Designing a minibinder for a NIPSNAP family protein from Solirubrobacter

Target sequence: MLYLYANVKIEYGRLPAFNEAMVTVKRVMEANGWRLVGGWMTLVGDLHEVHDVWEVEDANAVPTAFAAAYQDPDFVQAAEALSKIIDREVLSLVTKTPYSP

Starting binder: MARLVFRFEDLSLGDVPEAAIFVLRFVADHGLSVQVVIDKNKDGTFTVDFDIVAEDESQAPYLDELERVLRELRREFERRRQ

Modelled complex:
Amino acid sequence: MLYLYANVKIEYGRLPAFNEAMVTVKRVMEANGWRLVGGWMTLVGDLHEVHDVWEVEDANAVPTAFAAAYQDPDFVQAAEALSKIIDREVLSLVTKTPYSP
Amino acid sequence: MARLVFRFEDLSLGDVPEAAIFVLRFVADHGLSVQVVIDKNKDGTFTVDFDIVAEDESQAPYLDELERVLRELRREFERRRQ
């Protein structure tokens, strides 16, 4: 098991629109083999920052699911909306530490 | 350890997933590590940075091959903007 970590910086005031678009993203990515482990939004710190962690079977599951997702018109529409909302996105592929549950 | 840092400047929205999927598949196929940073520019285009690491030195030629292909892809994206 590997994990895709997404650190997303969202344009000020656009969090409701981000959350709305992410409903579609979650549905489509989970239909293509990813599993959302959790999503966290900054309460104190760098505001308008979201941290999502996805479980993936292996490294190839990442590009495979993206390729499938971009064939889904609902996903393409959500991605278009996100392109106007997200200022910066950092994607990292990571493994659990030994002390992680 | 061998490392490739590669940047695409001023990509259209449609070009971003093409670049990302290509790099992520190459990295997955060769057991490399990657971080991807996508920044939205003020004009609505995107800057995409790839930081790719080969932990095993025997994989360094794959990074050279990847860099060559990415330079070609960048030229193609630039051509599309004309």

All structures and effects described here come from computer modelling and have not been checked by experiment.

Q: The starting binder is the first parent sequence. What happens when its first helix takes two mutations, leucine 24 to alanine and aspartate 29 to asparagine?

A: The mutant comes out behind in the prediction and is dropped. Leu24 rests against target Pro63 and Phe66, whereas the shorter alanine reaches only Pro63. Either residue at 29 just grazes target Asn60, and binder Lys40 stops packing on target Asp87. Lost hydrophobic contact is a plausible cause, though neither mutation is tested alone.

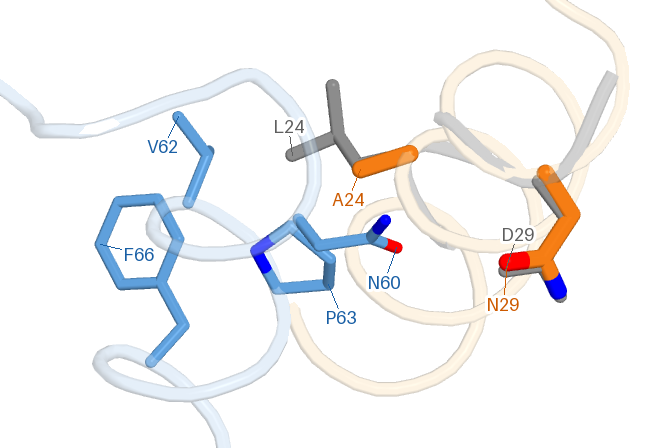
Leucine 24 to alanine and aspartate 29 to asparagine, with old side chains gray, new ones orange, and target Asn60, Val62, Pro63 and Phe66 blue. Here and below, any dashes link polar atoms that lie close in one sampled model; some don't hold up in repeat predictions, and the text doesn't count them.

Q: What does phenylalanine 46 to asparagine do in the binder's third strand?

A: Predicted binding is about the same, so the parent sequence stays. Asparagine gives up the ring's contact with target Ser83, while binder Lys40 gains a salt bridge to target Asp87. These changes may offset each other.

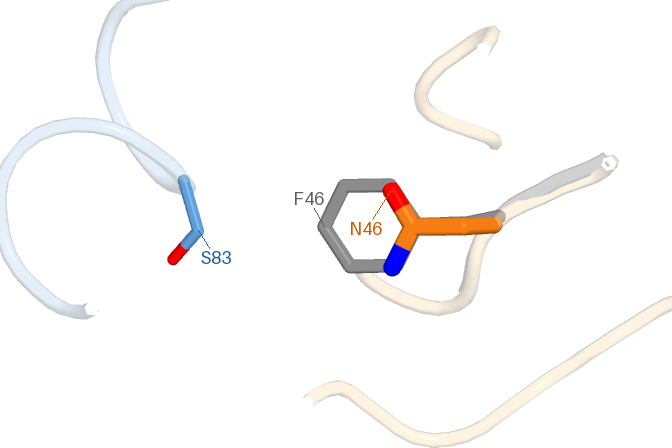
Phenylalanine 46 to asparagine, beside target Ser83.

Q: How does lysine 40 to arginine fare in the binder's second strand?

A: It is predicted to improve binding and becomes the parent sequence. Both residues pack on target Asp87 and pair with its backbone. Arginine adds salt bridges to target Glu11 and Asp87, and hydrogen bonds to the backbone of Ile86 instead of Lys84. Its broad, charged guanidinium group probably suits a spot where acidic side chains and backbone oxygens lie together.

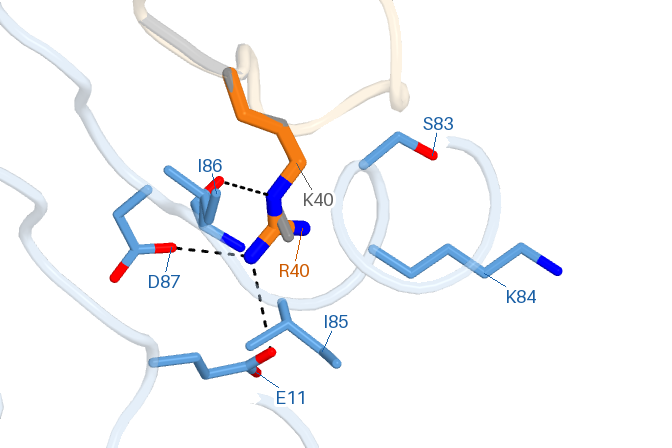
Lysine 40 to arginine, with target Glu11 and Ser83 through Asp87.

Q: What follows from alanine 28 to glutamate in the first helix?

A: The predicted loss is large, and the mutation is discarded. Ala28 sits against target Ala59 and Asn60, but with glutamate the model cannot place the binder reliably. A longer, charged side chain may not fit where these helices meet.

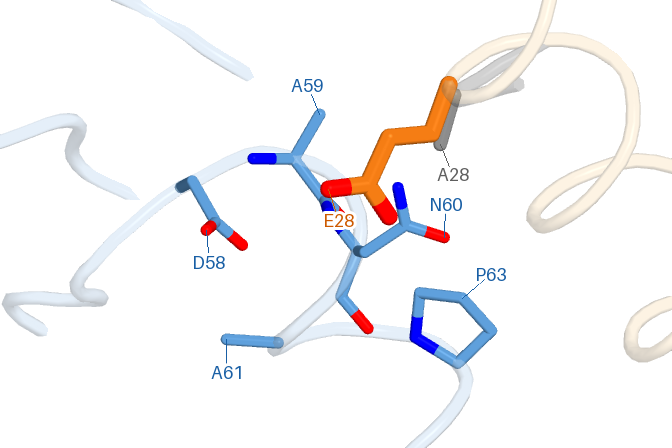
Alanine 28 to glutamate, overlaid on the parent's pose, with target Asp58 through Ala61 and Pro63.

Q: In the same helix, what about leucine 24 to isoleucine with arginine 25 to lysine?

A: The modelled interaction gets much weaker, and neither is kept. Ile24 retains target Pro63 but trades Phe66 for Val62. Lys25 also retains Pro63 but lacks arginine's hydrogen bond to target Thr64. Binder Ile21 loses target Ala67, although Arg40 picks up target Lys84. Together these conservative swaps seem to disturb how the helix sits.

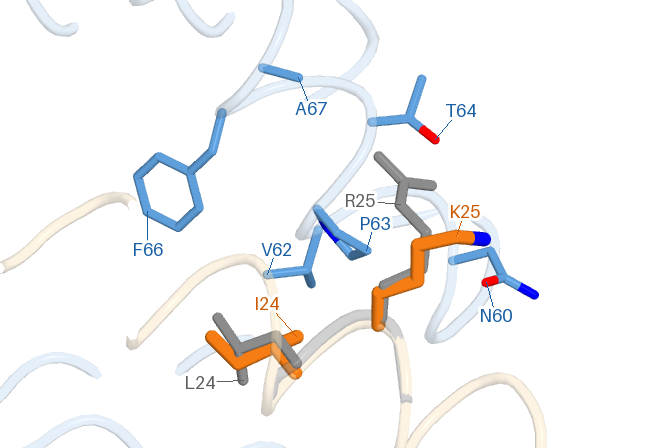
Leucine 24 to isoleucine and arginine 25 to lysine, with target Asn60, Val62 through Thr64, Phe66 and Ala67.

Q: How does a mutant combining isoleucine 21 to tyrosine and glutamine 35 to lysine compare?

A: It comes out far behind in the prediction and is set aside. In the parent, Ile21 in the first helix packs on target Phe66 and Ala67, and Gln35 in the second strand on target Val90. The mutant has no dependable modelled arrangement, so crowding by tyrosine or the added charge are only possible explanations.

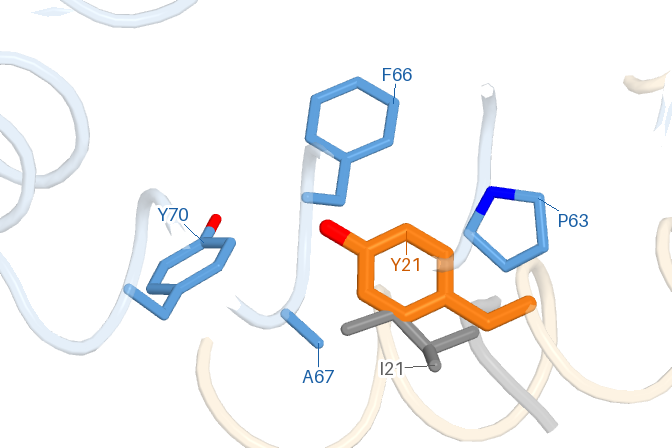
Isoleucine 21 to tyrosine, with target Pro63, Phe66, Ala67 and Tyr70.

Q: What if the second strand takes glutamine 35 to tryptophan and arginine 40 to isoleucine?

A: The pair is predicted to impair binding severely and is not retained. The binder's position becomes uncertain. Isoleucine cannot form arginine's salt bridges to target Glu11 and Asp87, and tryptophan brings much more bulk to the position facing target Val90. Either could contribute.

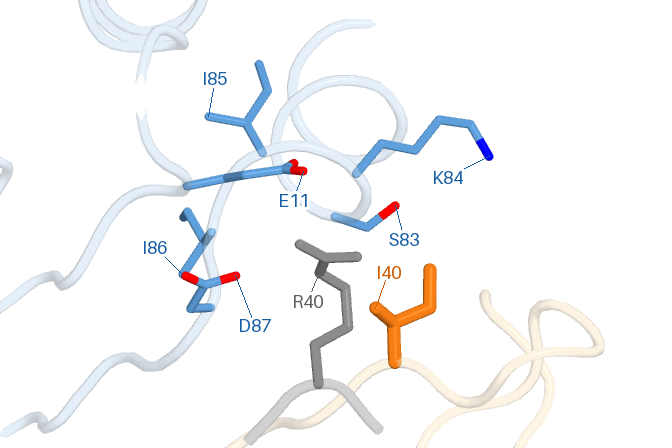
Arginine 40 to isoleucine, with target Glu11 and Ser83 through Asp87.

Q: What is the effect of arginine 25 to tyrosine together with arginine 40 to histidine?

A: The result is a predicted loss, leaving the parent sequence in place. Tyr25 keeps target Pro63 and adds packing and a backbone hydrogen bond at Thr64. His40 packs on target Ser83, Ile86 and Asp87 and hydrogen bonds to their backbones, but the salt bridges disappear. The new contacts may not make up for the lost charge pairing.

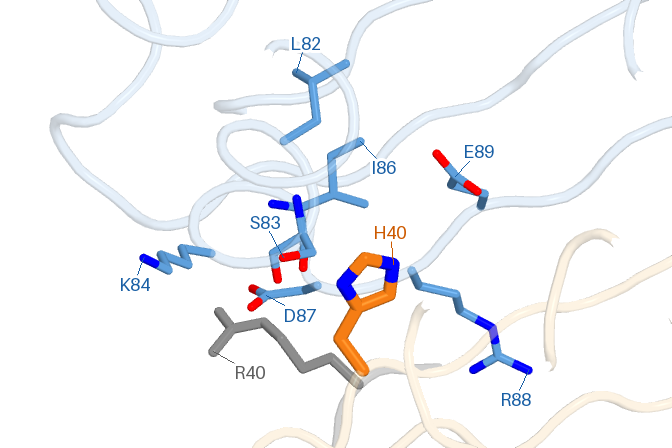
Arginine 40 to histidine, with target Leu82 through Lys84 and Ile86 through Glu89.

Q: How does valine 37 to threonine do in the second strand?

A: This mutant comes out ahead in the prediction and is carried forward. Both residues pack on target Arg88 and Val90, so the contacts do not explain the gain. Threonine keeps the branched shape that strands favor, and its hydroxyl may be more comfortable beside a charged arginine.

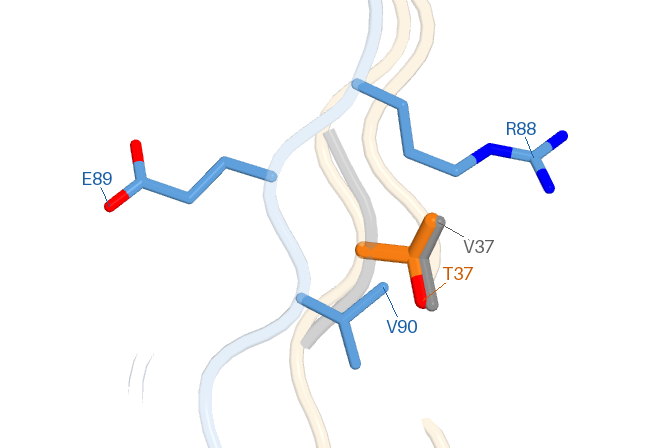
Valine 37 to threonine, with target Arg88, Glu89 and Val90.

Q: What does phenylalanine 46 to histidine change?

A: The modelled interaction is essentially unchanged, and the parent keeps Phe46. Phenylalanine packs on target Ser83, while the smaller, more polar ring only brushes it, suggesting that this packing contributes little here.

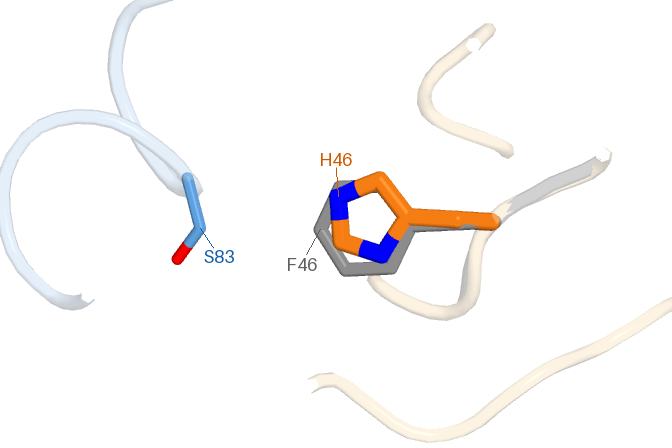
Phenylalanine 46 to histidine, beside target Ser83.

Q: And phenylalanine 46 to histidine combined with leucine 13 to alanine, in a binder loop?

A: The modelled interaction gets stronger, and both mutations join the parent sequence. Leu13 packs on target Glu80 and Ser83, whereas alanine scarcely reaches Ser83. His46 now hydrogen bonds to the Ser83 backbone. Since histidine alone makes little difference, the gain appears to need Ala13, perhaps because it leaves histidine room to approach.

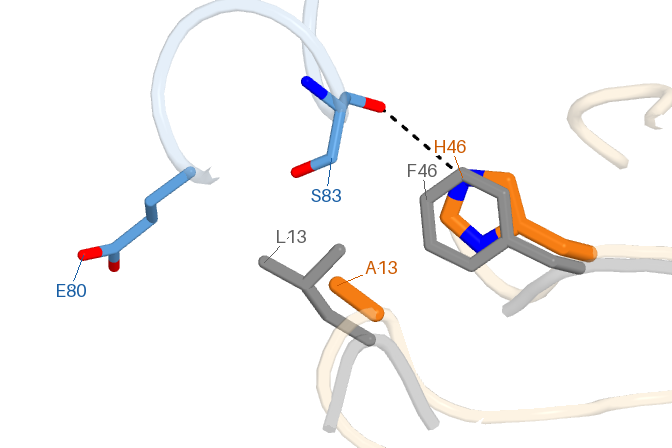
Leucine 13 to alanine and phenylalanine 46 to histidine, with target Glu80 and Ser83.

Q: What happens with histidine 46 to alanine?

A: The prediction shows a large loss, so His46 stays. The hydrogen bond to target Ser83 vanishes. Binder Arg40 now touches Ser83 but loses its contacts with target Glu11, Lys84 and Ile86. Asparagine at 46 is tolerated without steady target contact in the earlier sequence, so histidine's value may depend on having Ala13 and Arg40, possibly by helping to position the arginine.

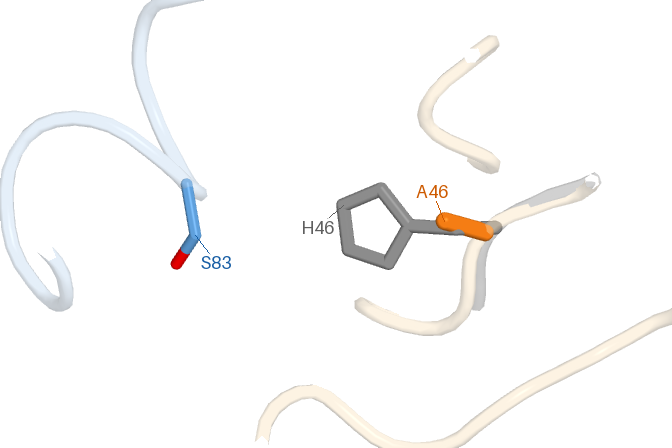
Histidine 46 to alanine, beside target Ser83.

Q: What does the model make of arginine 40 to proline?

A: Predicted binding is far weaker, and the mutant is dropped. No reliable complex emerges. Proline has no charge for target Glu11 and Asp87, and it lacks the backbone NH used in strand pairing, so it probably disrupts both kinds of contact.

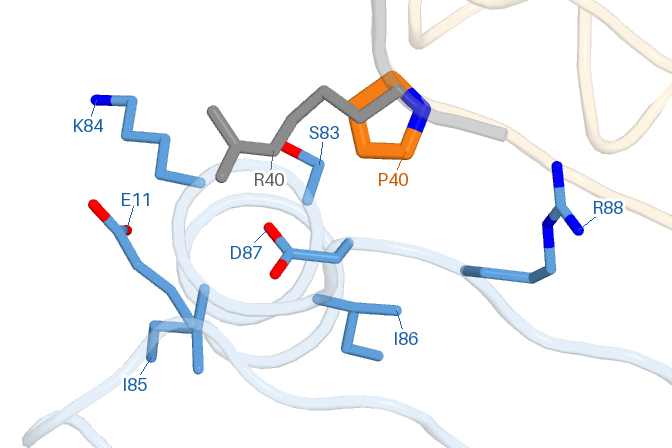
Arginine 40 to proline, with target Glu11 and Ser83 through Arg88.

Q: How does arginine 25 to leucine fare in the first helix?

A: It falls far behind in the prediction, and Arg25 remains. In this parent, arginine's only steady contact is with target Pro63, which leucine also touches. The contacts leave the loss unexplained.

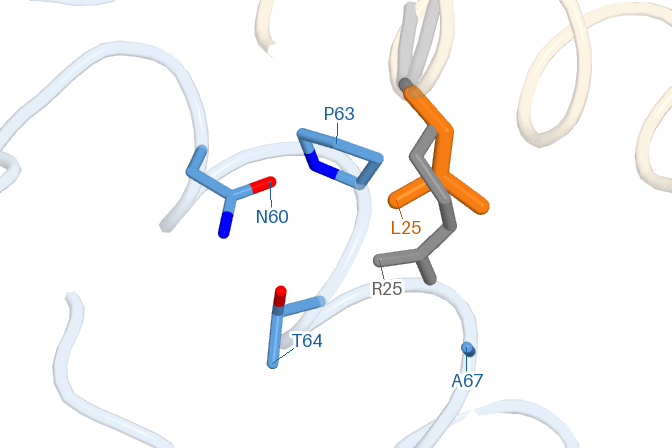
Arginine 25 to leucine, with target Asn60, Pro63, Thr64 and Ala67.

Q: What comes of isoleucine 21 to glycine with isoleucine 38 to tyrosine?

A: A large predicted loss rules out the pair, and the model gives no trustworthy placement. Glycine removes the side chain that meets target Phe66 and Ala67 and may loosen the helix. Ile38, in the second strand, pairs with target Glu89 through its backbone, which a bulky tyrosine might displace indirectly. Their effects cannot be separated.

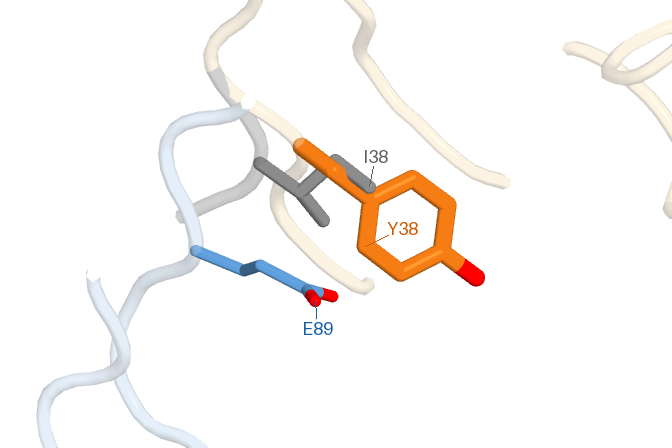
Isoleucine 38 to tyrosine, beside target Glu89.

Q: What about leucine 24 to phenylalanine with serine 33 to glycine?

A: Together they give a predicted gain and are kept. Leu24 touches target Pro63 and Phe66; Phe24 gives up Phe66 but packs on Leu4, Val62, Pro63 and Leu91. Binder Val36 also gains packing on Leu91. Position 33, in the second strand, has no lasting target contact either way. The ring plausibly fills a hydrophobic pocket between the target's helix and sheet, though glycine may contribute too.

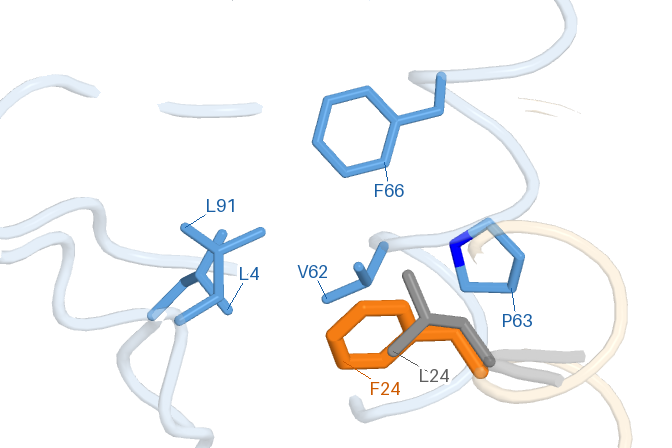
Leucine 24 to phenylalanine, with target Leu4, Val62, Pro63, Phe66 and Leu91.

The best design carries Ala13, Phe24, Gly33, Thr37, Arg40 and His46. It comes out far ahead of the start in the prediction, with a confidently modelled interface.

Final binder: MARLVFRFEDLSAGDVPEAAIFVFRFVADHGLGVQVTIDRNKDGTHTVDFDIVAEDESQAPYLDELERVLRELRREFERRRQ

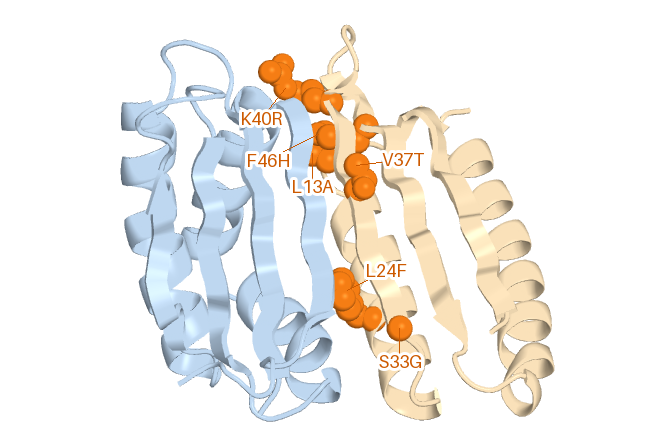
The final complex, with the target pale blue, the binder pale orange and side chains that differ from the start as orange spheres.

The predictions favor a binder that lays a strand along the target's sheet and a helix against its helix. Binder Val36, Ile38 and Arg40 pair through their backbones with target Leu91, Glu89 and Asp87. Arginine is the preferred residue at 40, reaching target Glu11 and Asp87, and threonine is preferred to valine at 37. Binder Asp39 offers a negative charge to target Arg88, and Gln35 hydrogen bonds to target Ser92.

On the binder's helix, the favored pattern is Pro17 against target Tyr70, hydrophobic isoleucine at 21, an aromatic ring at 24 (tested only with Gly33), arginine at 25 and small alanine at 28. Ala13 with His46 is also favored, although neither shows a steady target contact in the final model.

The predictions argue against proline at 40, glutamate at 28, leucine at 25 and alanine at 46. Other replacements at 21, 24, 25, 35, 38 and 40 lose ground only in pairs, so they call for caution without individual blame.